The site on UPF0125 protein F4219_06165 poses a problem of mixed chemistry. Helical glutamates and loop arginines lie beside a small nonpolar patch and exposed backbone, so a binder has to accommodate both charges while covering hydrophobic surface. The binder here was an antibody Fv.

Target sequence: MRVNVVYAVVGQAWEVDLECPTGTRVIEAVELALEENEFKEVELKGEETFAVWNEVVRRSHVLQDGDRLEILRDLVVSPMERRRMYAKLNKPDPD

Starting design: VH: QVQLQQSGPELVRPGASVKMSCKASGYNITIYSMHWVKQRPGQALEWIGMIDTDDDGETLNQKFRGKATLNVDKSSNTAYMQLSSLTSEDSAVYYCARTRSLRFYWGQGTTLTVSS VL: DIQMTQSPASLSASVGETVTITCRASENIANFLTWYQQKQGKSPQLLVYNGNKLAEGVPSRFSGSGSGTQFSLKINSLQPEDFGGYFCQHNAIQGYTFGGGTKLEVK

All structures and binding effects described here were predicted by computation, and none was measured in a laboratory. HC and LC mark the antibody's heavy and light chains, and numbering is sequential along each chain.

## Variant 1: HC S101P

HC S101P, in CDR-H3, ranked worse than the starting design. The serine had hydrogen-bonded to target E35 and the backbone of E31, whereas the proline variant could not be placed reliably. Proline adds a rigid ring and removes the backbone NH, which may have suited a loop so close to the helix poorly.

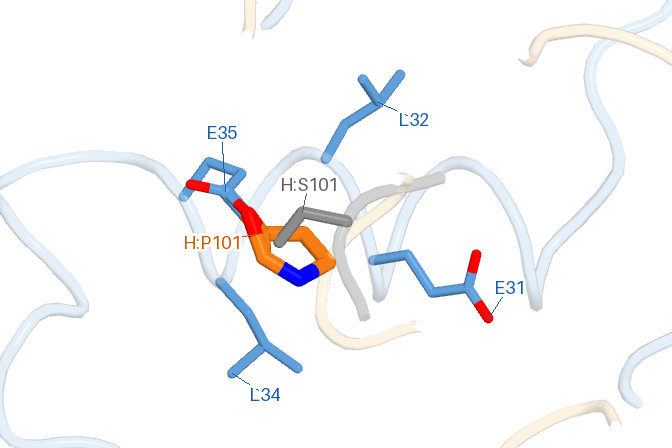
HC S101P near target E31, L32, L34 and E35, with the old side chain gray, the new one orange and target residues blue. In every panel, a dashed line is a polar contact in that particular model; a bond that most other predictions lack is treated as absent in the text.

## Variant 2: HC T99V

HC T99V left the ranking essentially unchanged and was not kept. Replacing the hydroxyl with a methyl reduced this CDR-H3 residue's hydrogen bond with target E31 to a glancing contact, suggesting that the bond had contributed little.

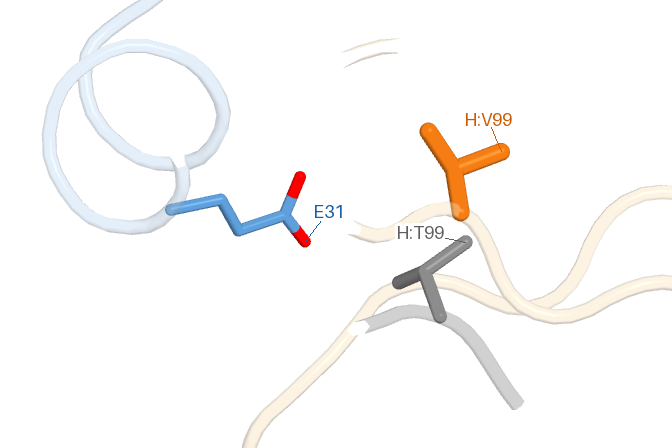
HC T99V beside target E31.

## Variant 3: HC D55N + LC F32N

HC D55N + LC F32N underperformed in silico. HC D55 in CDR-H2 had rested against target R58, and LC F32 in CDR-L1 against target C20 and P21. No dependable structure emerged for the variant. Losing either the charge beside an arginine or the ring over nonpolar surface could have been responsible.

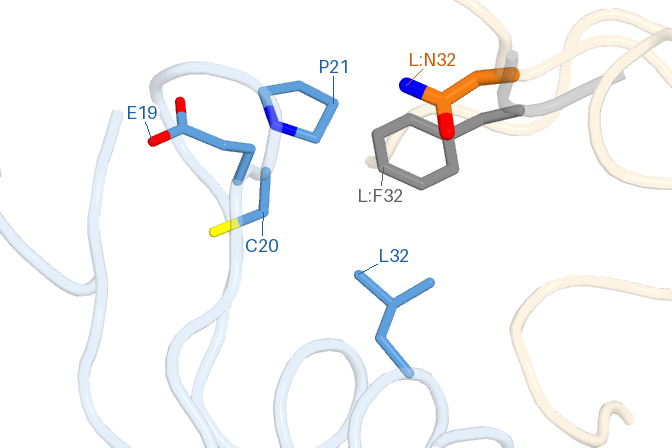
LC F32N beside target E19, C20, P21 and L32.

## Variant 4: HC S101R + HC L102V

HC S101R + HC L102V gave a predicted loss. The serine had bonded to the target helix while the leucine lay on target E28 and L32, and the placement of their replacements was uncertain. Arginine might seem a natural partner for glutamates, but it may have been too bulky here, or valine too short.

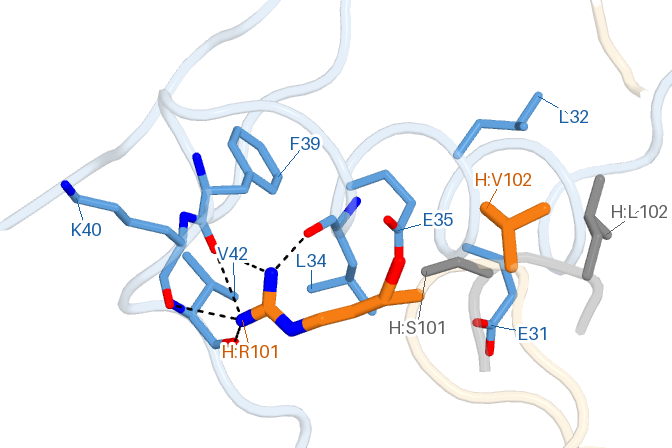
HC S101R + HC L102V among target residues including E31, L32, L34 and E35.

## Variant 5: LC Y49W

The framework mutation LC Y49W ranked level with the starting design, which remained the current lead. Tryptophan settled against target E35, which tyrosine had only grazed, but HC D54 lost its hydrogen bond to the backbone of target R59. The two changes may have offset each other.

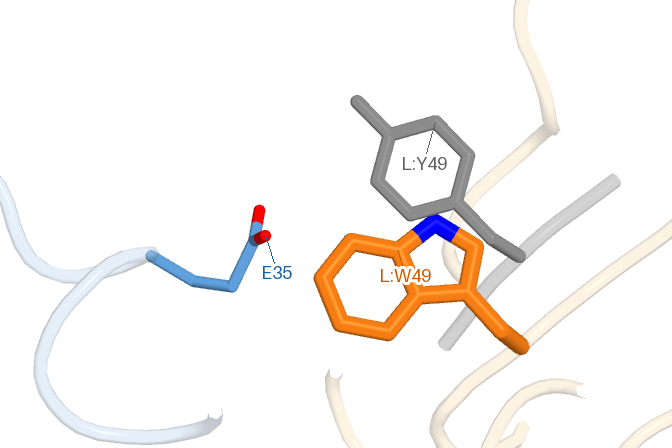
LC Y49W beside target E35.

## Variant 6: HC I31M + LC N91Y

HC I31M + LC N91Y was superior by the score and became the current lead. In CDR-L3, the asparagine had made no lasting target contact. Tyrosine reached target E28, packing and hydrogen-bonding there, and also bonded to the backbone of G23. In CDR-H1, methionine kept the backbone hydrogen bond to target R59 but gave up isoleucine's contact with target L44. The tyrosine's longer reach seemed the likelier source of the gain, although neither mutation was tested alone.

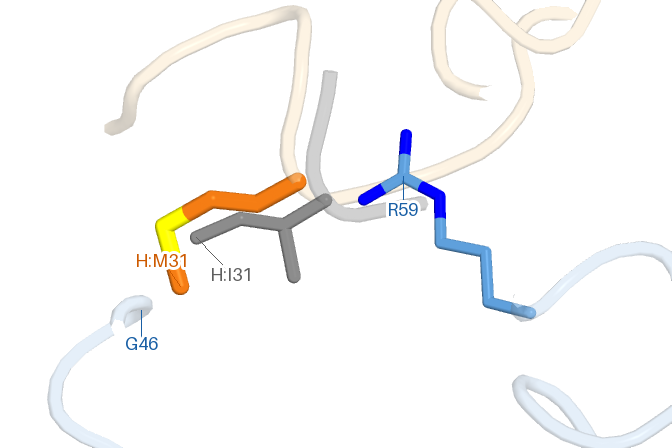
HC I31M near target G46 and R59, with the old binder overlaid on the new pose.

## Variant 7: HC T30Q

HC T30Q was neutral by the score and was dropped. Both residues bonded to target R59 through the CDR-H1 backbone, which probably made the side chain unimportant. Nearby, HC M31 gained contact with target G46, while HC D52 lost its packing against target R59.

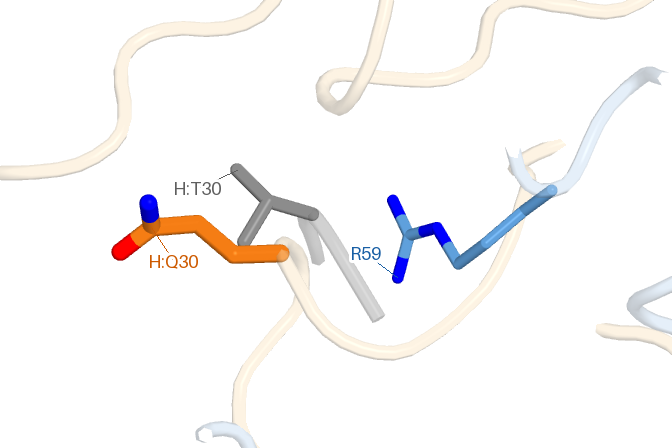
HC T30Q beside target R59.

## Variant 8: HC S101I + HC L102Y

HC S101I + HC L102Y ranked far worse than the current lead. The serine had fitted against target E31, L32 and E35, and the leucine had covered target P21, E28 and L32. The variant had no convincing binding geometry. Crowding by the branched isoleucine was a plausible cause, as was burial of the tyrosine hydroxyl.

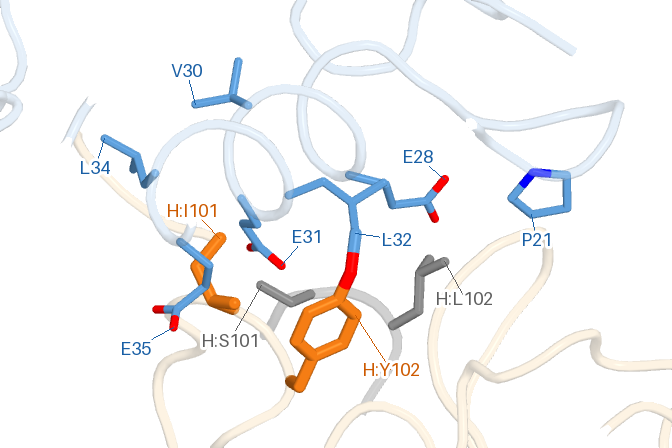
HC S101I + HC L102Y facing target residues including P21, E28, E31, L32 and E35.

## Variant 9: HC T99S

HC T99S brought a predicted gain and was carried forward. In this background, threonine and serine each only brushed target E31, so the contacts did not explain why removing a methyl group helped.

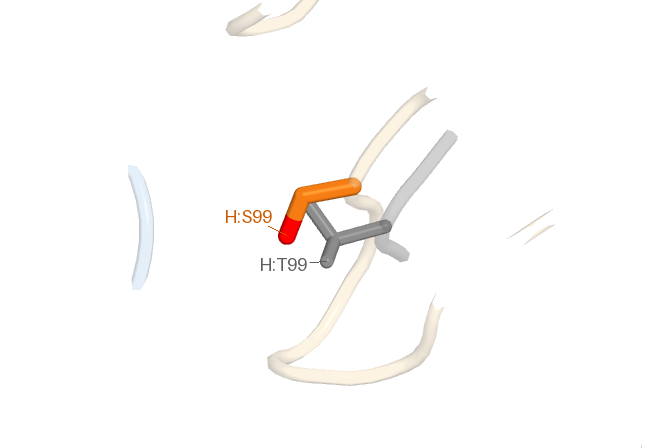
HC T99S, with no target residue near enough to be drawn.

## Variant 10: LC F32L

LC F32L was far inferior by the score. Phenylalanine had lain across target E19, C20 and P21, and with leucine the complex could not be modelled with confidence. Since this mutation came alone, it suggested that hydrophobicity was insufficient and that the position needed a broad, flat ring.

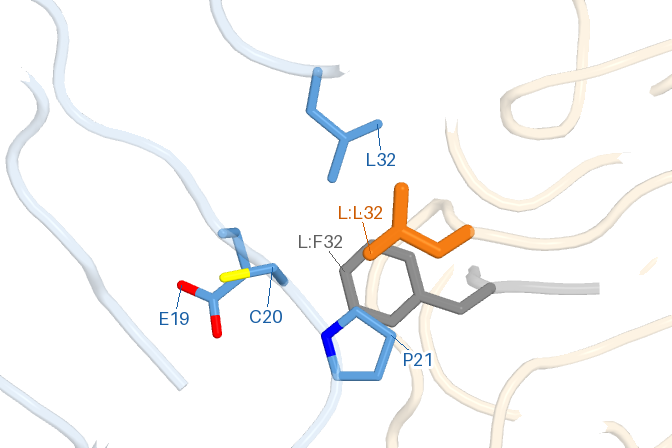
LC F32L beside target E19, C20, P21 and L32.

## Variant 11: HC S101A + LC F32Y

HC S101A + LC F32Y outperformed the current lead in silico and replaced it. Tyrosine preserved the ring's packing and added hydrogen bonds to the backbone of target E19 and C20. Alanine surrendered the serine hydroxyl's bonds, but kept its own backbone bond to target E31 and nestled against that residue. Elsewhere, HC D55 gained hydrogen bonds with target R58, R59 and S60, while HC Y32 lost its packing against target E31.

The credit could not be divided between the mutations, but small size appeared to matter more than a hydroxyl at HC 101.

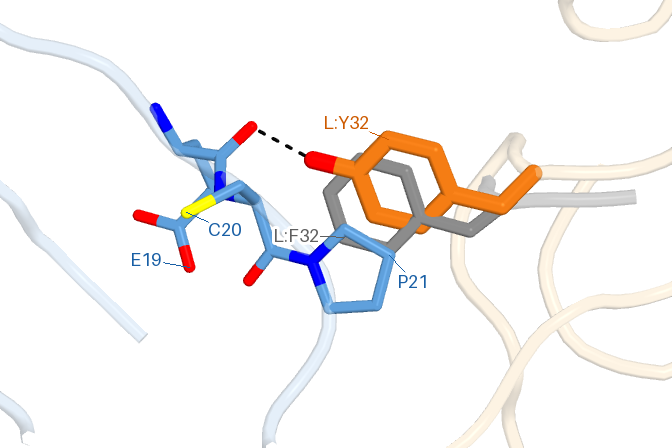
LC F32Y beside target E19, C20 and P21.

## Variant 12: HC L102F

HC L102F ranked better and was kept. Phenylalanine retained leucine's contacts with target P21, E28 and L32 and extended to T24. The larger ring probably filled the space between the target's loop and helix more completely.

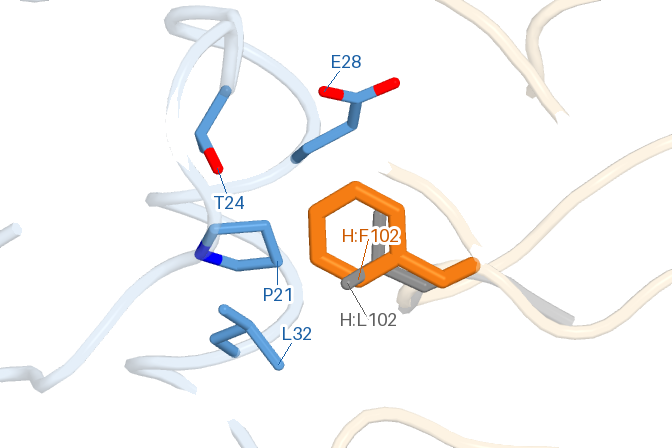
HC L102F among target P21, T24, E28 and L32.

## Variant 13: HC F102Q + LC Y32K

A large predicted loss followed HC F102Q + LC Y32K. Both rings had touched target P21 and L32, and the tyrosine had also bonded to the backbone of target E19. The new contacts could not be established, but flexible, polar side chains were presumably poor covers for this patch, even with glutamates near the lysine.

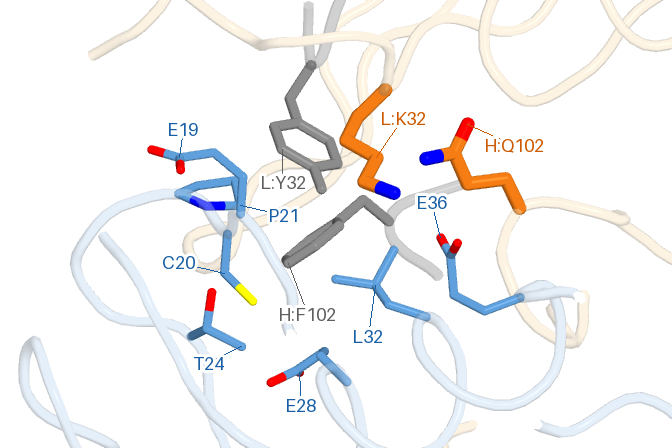
HC F102Q + LC Y32K near target residues including E19, P21, E28 and L32.

## Variant 14: HC S33T + HC R100V

HC S33T + HC R100V ranked better and became the current lead. In CDR-H1, serine had only skimmed target I27, whereas threonine packed and hydrogen-bonded with target R25, which lost its bond to HC T59. In CDR-H3, arginine had leaned on target E31, while valine made only marginal contact with E31 and E35. The closer fit around R25 may have helped, though the mutations were not separated. The arginine seemed dispensable despite its acidic neighbours.

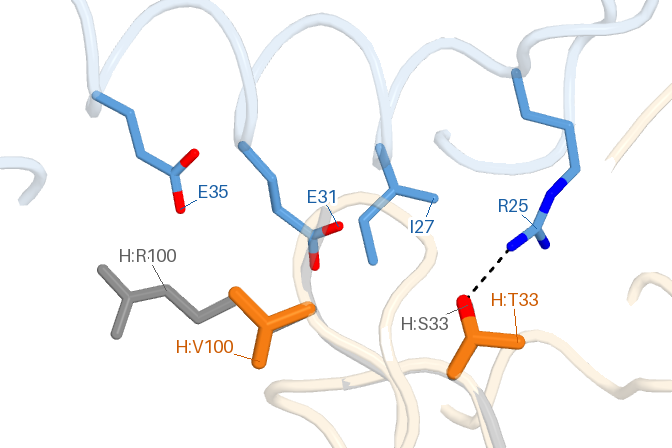
HC S33T + HC R100V near target R25, I27, E31 and E35.

## Variant 15: HC F102D + LC Y32D

HC F102D + LC Y32D underperformed by a wide margin in silico. The rings had together covered target C20, P21, T24, E28 and L32, and no trustworthy arrangement was found without them. Aspartates probably left this surface uncovered while bringing negative charge toward target E19 and E28.

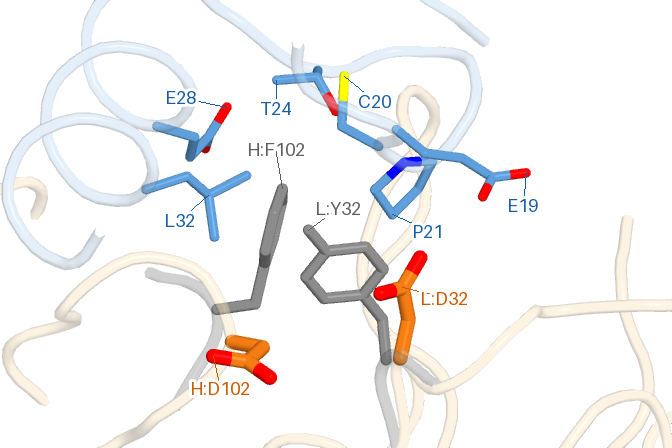
HC F102D + LC Y32D overlaid on the earlier design's pose, near target E19, C20, P21, T24, E28 and L32.

## What this target wants

The best design was variant 14, which ranked far better than the start. It carried HC I31M + S33T + T99S + R100V + S101A + L102F and LC F32Y + N91Y, and its interface was predicted with confidence.

Final design: VH: QVQLQQSGPELVRPGASVKMSCKASGYNITMYTMHWVKQRPGQALEWIGMIDTDDDGETLNQKFRGKATLNVDKSSNTAYMQLSSLTSEDSAVYYCARSVAFRFYWGQGTTLTVSS VL: DIQMTQSPASLSASVGETVTITCRASENIANYLTWYQQKQGKSPQLLVYNGNKLAEGVPSRFSGSGSGTQFSLKINSLQPEDFGGYFCQHYAIQGYTFGGGTKLEVK

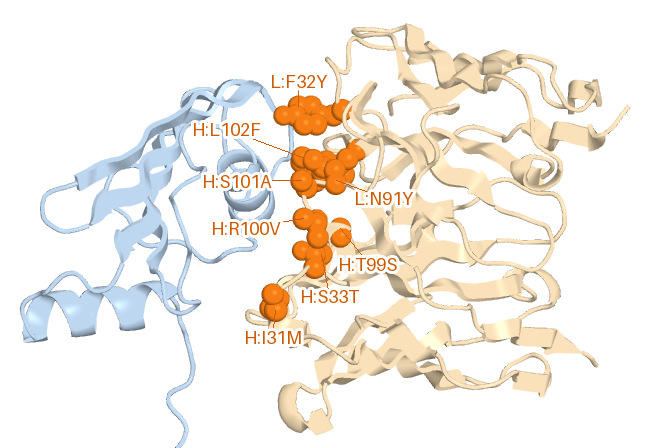
The final complex, with the target pale blue, the binder pale orange and side chains that differ from the start as orange spheres.

The predictions favored aromatic rings around target P21: phenylalanine at HC 102, and tyrosines at LC 32 and LC 91 that also bonded to the target backbone. Along the helix they favored small residues, serine at HC 99 and alanine or serine at HC 101. Polar contacts completed the modelled interface, with HC T33 on target R25, HC D55 along target R58 to S60, and salt bridges from HC D52 to target R59 and HC R103 to target E35. Neither of those two bridging residues was tested by mutation.

The predictions argued against proline at HC 101 and against removing the ring at LC 32. Paired mutations also cautioned against bulk at HC 101 and polar or charged side chains at HC 102.